# Substitutions in a minibinder against chorismate mutase

Target, an alphaproteobacterial chorismate mutase: MTLTKPQAVQCQSLTEIREQIDRMDRLIVPLLAERLSYVAQAAAFKPTRADAVVPWRVEDVVSKAKSHAAECGMDLPTIEAIYRALVAASIAHEEQVWDTLNTKE

Starting minibinder, 73 residues: GPYAGLSPEERMRAMGRVQFRMIQSVKARALASGDRAIAERMIDEVVEELRRRFGEHIAREAYETLMDWLDRQ

A model of the two together, with the target as the first chain:
């Protein structure tokens, strides 16, 4: 996948803009789902629930996302806000999966 | 302590930045050493400091990550 600056179609109306955003969301959501599946798999490798929270790993992920955003010409504060939220949601999901694997009924 | 007055989120970010800098620094030093045994000792020292400051699970994750990284160099 090329990480060059993307070129957006020039839109002529708010309706057309919303159609392009909807199209992009159909591409983005499956990628997020795949990413989350790997996060879920990680739960099985964690000896404790606390192992789902690895602060240096969060910083590593955010740092890499900012590097990719720079290559694409994307606003860095914007990608940081997105990725911190994404990682926080991912950790919460990993904790839930960990609980399922390790909690007695 | 150095985290007094910080929200839980701010505290986690501050700890993460310190941990991340320690890990990136040892990667750079290990590569520059040019010697596997020296690199392993550098990693062991940083992992022990991470354990002392941040606990076992941080140290364990760092050790596994750093050794996997070193094996691929």
């Amino acid at each position: 996948m090329t990480l060059t600056k993307p070129q957006a179609v020039q839109c002529q109306s708010l309706t057309e803009i919303r159609e392009q955003i909807d199209r992009m969301d159909r591409l983005i959501v499956p990628l997020l789902a795949e990413r989350l599946s790997y996060v879920a798999q990680a739960a099985a490798f964690k000896p404790t629930r606390a192992d789902a929270v690895v602060p240096w790993r969060v910083e590593d992920v955010v740092s890499k996302a900012k590097s990719h955003a720079a290559e694409c010409g994307m606003d860095l504060p914007t990608i940081e806000a997105i990725y911190r939220a994404l990682v926080a949601a991912s950790i919460a999901h990993e904790e839930q999966v960990w609980d399922t694997l390790n909690t007695k009924e | 302590g150095p985290y007094a007055g910080l929200s839980p989120e701010e505290r986690m970010r501050a700890m993460g930045r310190v941990q991340f800098r320690m890990i990136q620094s040892v990667k750079a030093r290990a590569l520059a050493s040019g010697d596997r045994a020296i690199a392993e000792r550098m990693i062991d020292e940083v992992v022990e400091e991470l354990r002392r400051r941040f606990g076992e699970h941080i140290a364990r994750e760092a050790y596994e990550t750093l050794m996997d990284w070193l094996d691929r160099q």

The target site comprised a loop (K46, P47, V53, V54) and nearby helical residues (F45, D51, P55, W56, E59, D60, S63, E80, R84), mixing nonpolar and charged side chains. The binder faced it with helices 1 and 3. Every structure and effect reported here was computed from a model of the complex, and none was measured.

## Trial 1: T65D

T65D, in helix 3, came out ahead of the starting design in the prediction and became the current lead. Both threonine and aspartate lay against target W56, while binder H57 lost a hydrogen bond to the backbone of target A50. These contacts did not explain the gain.

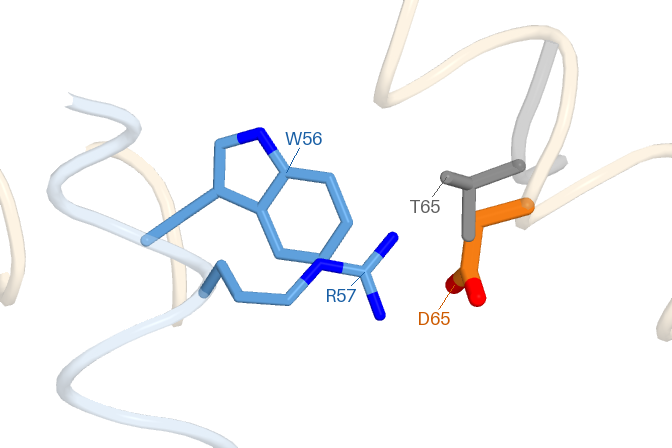
T65D near target W56 and R57, with the old side chain gray, the new one orange and target residues blue. These views use one predicted model apiece and draw its polar contacts as dashes; the discussion ignores those that don't recur across predictions.

## Trial 2: F20Y

F20Y, in helix 1, left computed binding essentially unchanged and was not adopted. Tyrosine preserved the ring's contacts with target E59, D60 and S63 and added a hydrogen bond to D60, which may only have repaid the cost of taking the hydroxyl out of water.

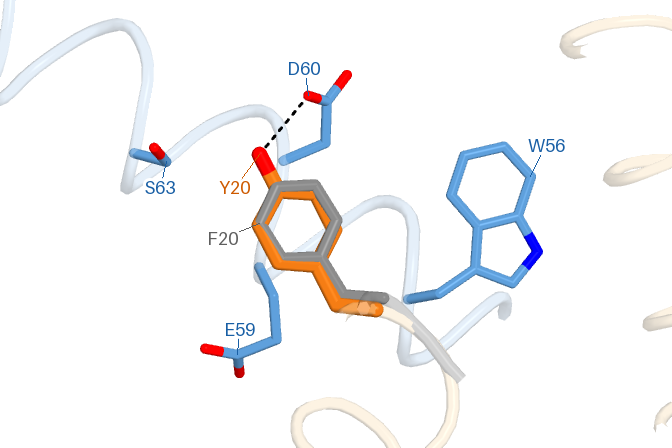
F20Y with target W56, E59, D60 and S63.

## Trial 3: M12N, R17E and F20Y

With M12N, R17E and F20Y in helix 1, the modelled interaction got stronger, and all three were carried forward. Methionine had rested on target P55, whereas asparagine only grazed V53 and P55. Glutamate removed a like-charge pairing with target R84 but created another with E59. Tyrosine again bonded to target D60. Because F20Y alone had been neutral, the gain probably required at least one of the other substitutions.

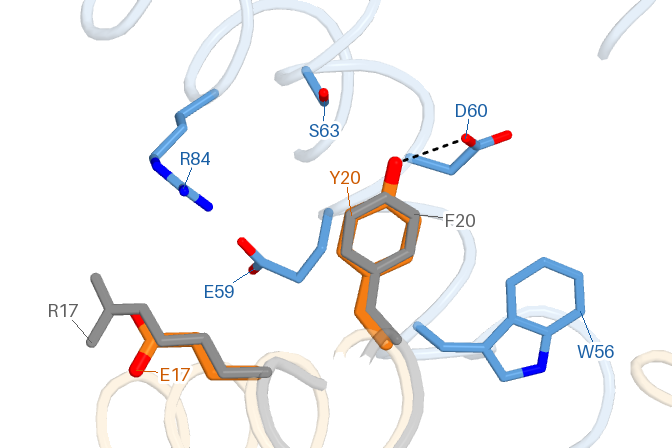
F20Y and R17E with target W56, E59, D60, S63 and R84.

## Trial 4: I23L

The helix 1 substitution I23L made no appreciable difference to predicted binding and was set aside. Leucine leaned on target W56 as isoleucine had, suggesting that either aliphatic shape suited the indole ring.

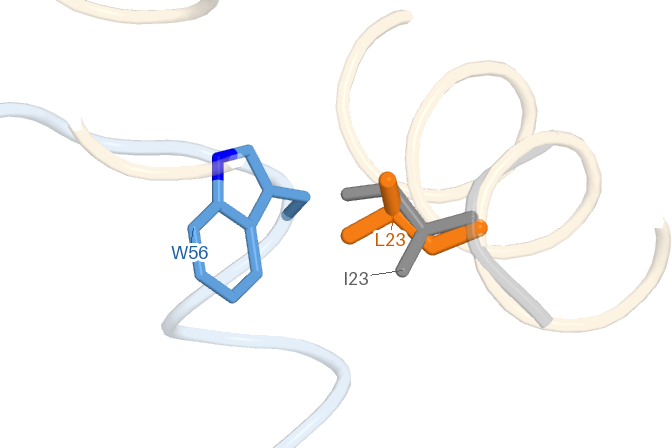
I23L beside target W56.

## Trial 5: R13F

R13F, in helix 1, was predicted to diminish binding and was dropped. Arginine had formed a salt bridge with target E80 while lying against the like-charged R84. Phenylalanine contacted target E59 and R84, but this apparently could not compensate for the lost ion pair.

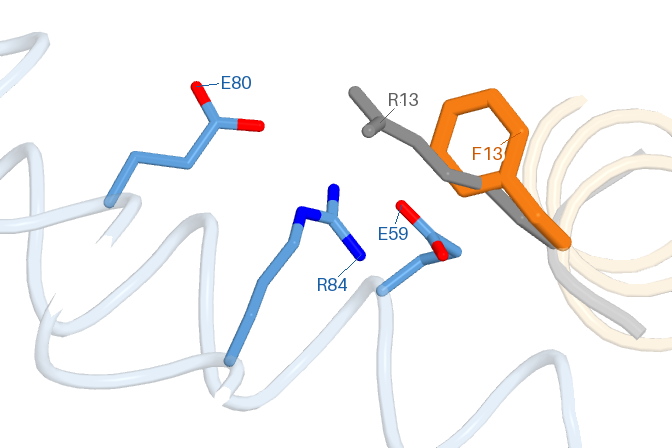
R13F with target E59, E80 and R84.

## Trial 6: V18I and I23L

V18I and I23L, both in helix 1, came out level with the current lead in the prediction and were not kept. Neither residue at binder position 18 touched the target consistently, and leucine again preserved the contact with target W56.

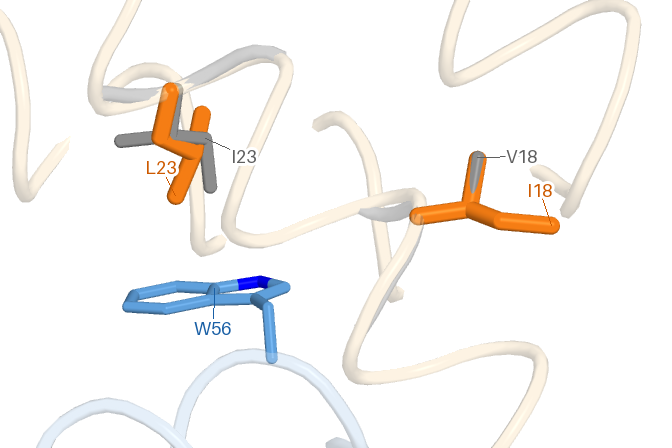
I23L and V18I with target W56.

## Trial 7: N12W and A62K

Computed binding went down sharply with N12W and A62K, which were rejected. Asparagine had brushed target V53 and P55, and alanine, in helix 3, had sat against target W56. The variant could not be placed reliably, so crowding by tryptophan or burial of the lysine charge remained conjecture.

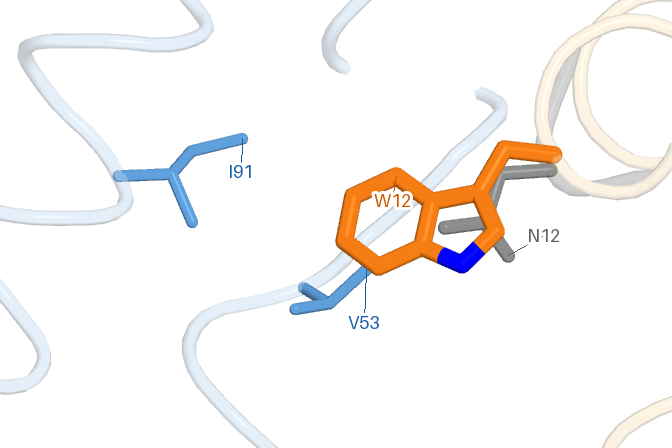
N12W laid onto the current lead's pose, near target V53 and I91.

## Trial 8: Y20K and I58W

Y20K with I58W fell far behind in the prediction and was discarded. No dependable binding arrangement emerged. Lysine removed the ring that had covered target E59, D60 and S63, and tryptophan may have been too bulky where the helix 3 isoleucine had met target V54. Either could have been responsible.

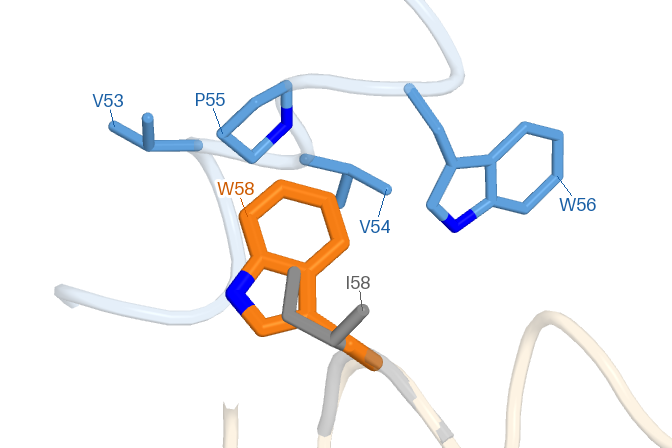
I58W laid onto the current lead's pose, with target V53, V54, P55 and W56.

## Trial 9: R13K, I23K and I58V

The modelled interaction became much weaker with R13K, I23K and I58V, so the current lead stood. The original residues had engaged target E80, W56 and V54, respectively, but the variant's placement was uncertain. Shorter reach at binder positions 13 and 58, or a charge beside the target's indole, could have contributed.

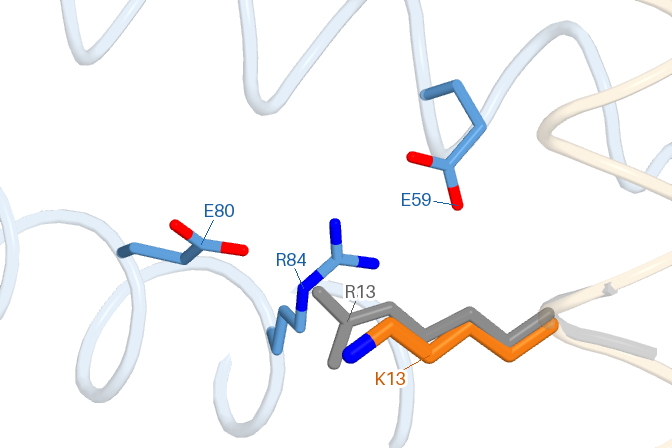
R13K laid onto the current lead's pose, with target E59, E80 and R84.

## Trial 10: R60Y

Predicted binding held steady with R60Y, in helix 3, and the current lead was retained. Arginine's salt bridge with target D51 disappeared, and tyrosine found no lasting contact, suggesting that this ion pair contributed little.

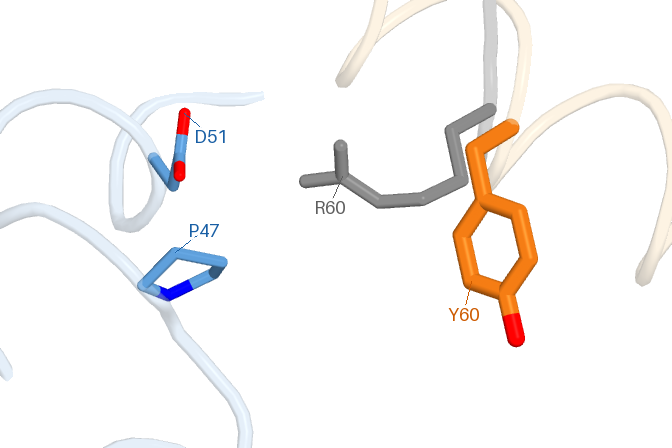
R60Y near target P47 and D51.

## Trial 11: Y20F, E61M and A62Y

Y20F, E61M and A62Y were predicted to diminish binding greatly and were not retained. Phenylalanine gave up the hydrogen bond to target D60, and methionine exchanged a salt bridge with target K46 for contacts with D51 and V54. The new tyrosine lay on target P55 and W56 and bonded to the W56 backbone. Meanwhile, binder Q19 lost its hold on W56, and binder H57 its bond to target V53. New packing may thus have come at the expense of more useful polar contacts.

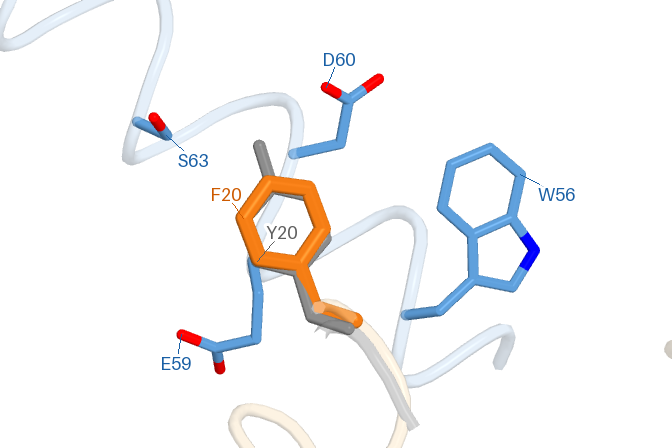
Y20F with target W56, E59, D60 and S63.

## Trial 12: N12L, R13M and Y20H

Computed binding went down with N12L, R13M and Y20H, and none was kept. Leucine scarcely reached target P55, while histidine maintained the bond to target D60 and traded contact with S63 for W56. Methionine stayed against target R84 but could not pair with E80, a plausible cause that echoed R13F but was not isolated here.

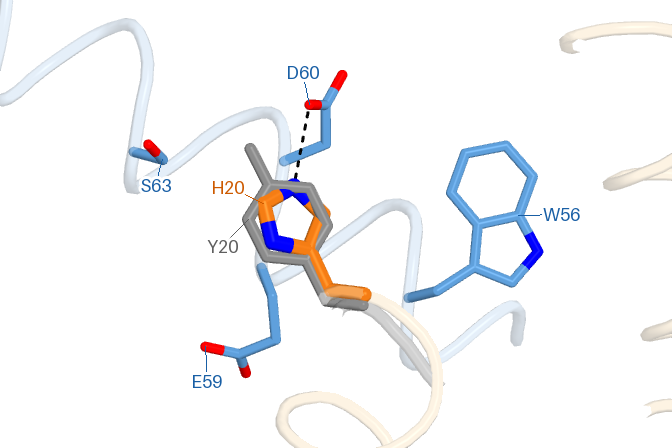
Y20H with target W56, E59, D60 and S63.

## Trial 13: H57W and R60Y

H57W and R60Y, in helix 3, were predicted to boost binding, and both entered the current lead. Histidine had touched target D51 and bonded to the V53 backbone. Tryptophan lost that bond but spread its larger ring across target F45, K46, P47 and D51, and binder I58 gained a backbone hydrogen bond to target W56. Tyrosine again made no stable contact and had been neutral alone, so tryptophan probably supplied the gain.

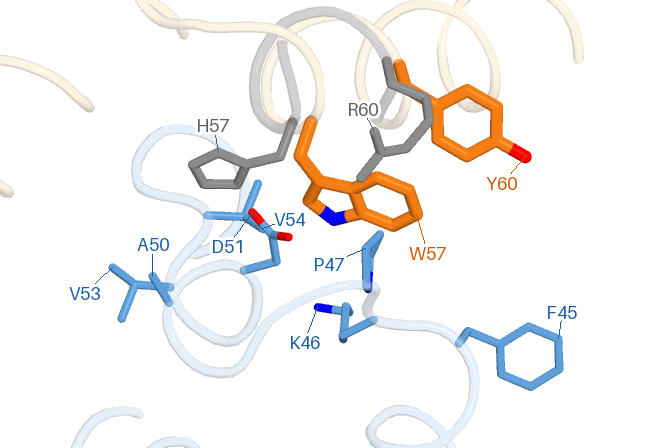
H57W and R60Y with target F45, K46, P47, A50, D51, V53 and V54.

## Trial 14: R13Y, W57D and A62L

R13Y, W57D and A62L came out far behind in the prediction and were dropped. The binder's position became uncertain. Possible causes included losing the salt bridge to target E80, replacing a broad ring with a negative charge near target D51, and crowding target W56 with leucine.

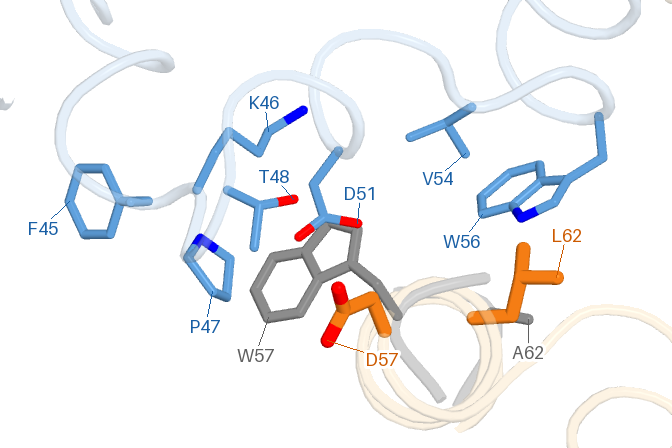
W57D and A62L laid onto the current lead's pose, with target residues including F45, K46, P47, D51 and W56.

## Trial 15: E17K

E17K had little effect on computed binding and was not adopted. Lysine rested against target E59, relieving the like-charge pairing that glutamate had made there. Charge at this helix 1 position therefore seemed to matter little.

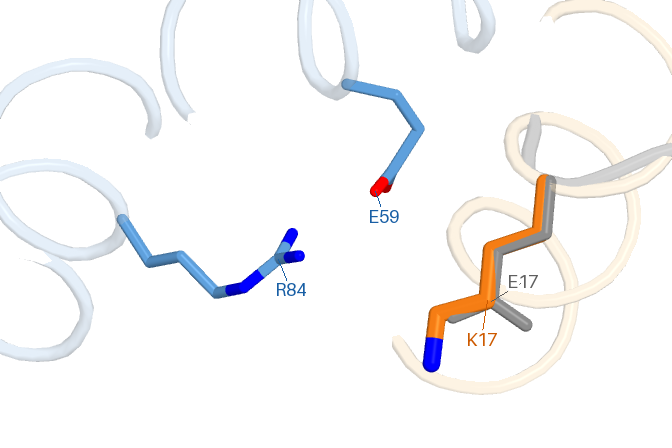
E17K with target E59 and R84.

## Trial 16: E17Q and E61Q

The modelled interaction got far weaker with E17Q and E61Q, and both were rejected. Binder Q17 lay against target E59. Binder Q61 touched target W56 in place of V54 and lacked the salt bridge to K46. Binder W57 gained a bond to the target D51 backbone, while binder I58 lost its bond to W56. Since position 17 had tolerated charge reversal, E61Q seemed the likelier cause, though it was not tested alone.

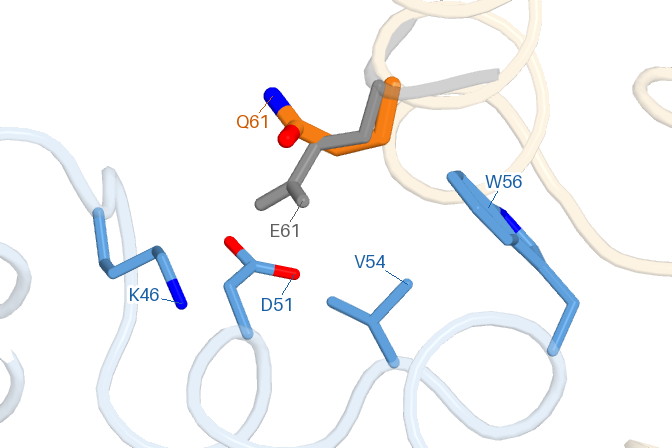
E61Q with target K46, D51, V54 and W56.

## Trial 17: N12F, R13T and E61Y

N12F, R13T and E61Y sent computed binding steeply down, leaving the current lead in place. Phenylalanine covered target V53, P55 and V58, and tyrosine met D51 and V54, but threonine hardly reached E59 or R84. The salt bridges to target E80 and K46 both vanished, perhaps outweighing the added packing. Binder Y20 also switched its bond from target D60 to S63, and target W56 lost its bond to binder I58 and its contact with binder A62.

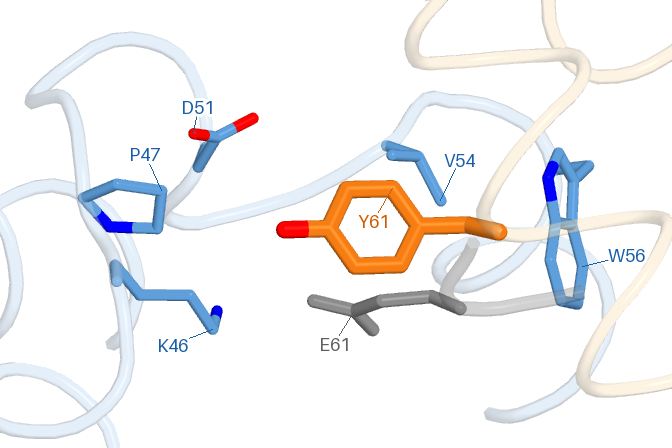
E61Y with target K46, P47, D51, V54 and W56.

## Trial 18: Q19W

Q19W, in helix 1, was predicted to diminish binding severely and was discarded. Glutamine had lain against target W56 and hydrogen-bonded to its backbone, whereas the variant yielded no trustworthy complex. The rigid indole probably could neither fit that space nor reproduce the amide's bond.

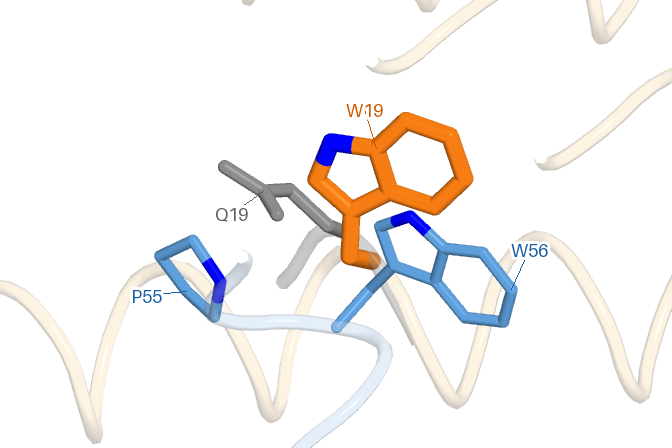
Q19W laid onto the current lead's pose, with target P55 and W56.

## Final design: M12N, R17E, F20Y, H57W, R60Y and T65D

The best design arose in trial 13 and came out far ahead of the start in the prediction, with a confidently modelled interface.

Final sequence: GPYAGLSPEERNRAMGEVQYRMIQSVKARALASGDRAIAERMIDEVVEELRRRFGEWIAYEAYEDLMDWLDRQ

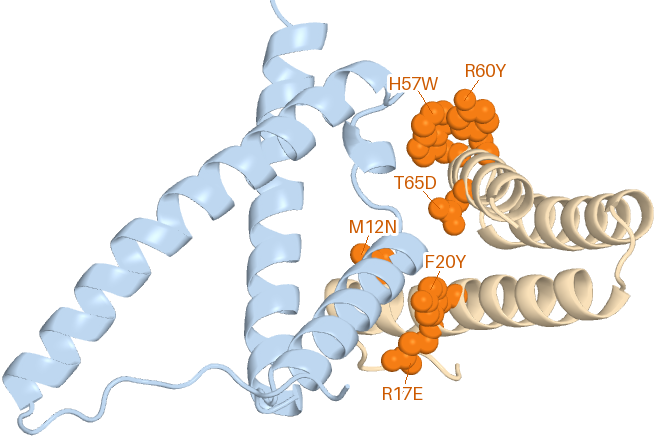
The final complex, with the target pale blue, the binder pale orange and side chains differing from the start as orange spheres.

## What the predictions favored

The predictions favored a binder that surrounded target W56, using Q19 for a hydrogen bond to its backbone, aliphatic residues at positions 23 and 58, a small A62, and aspartate over threonine at 65. Aromatic residues flanked this center: binder W57 covered target F45, K46 and P47, while tyrosine or phenylalanine at binder position 20 covered target E59, D60 and S63. Salt bridges from binder R13 to target E80 and from binder E61 to target K46 appeared worth preserving. Binder positions 17, 18 and 60 were more permissive.

Variants fared worse when they broke either bridge, added bulk at binder positions 19, 58 or 62, or put lysine beside target W56. The evidence for positions 58, 61 and 62, and against lysine, came only from combined substitutions, so those preferences remained tentative.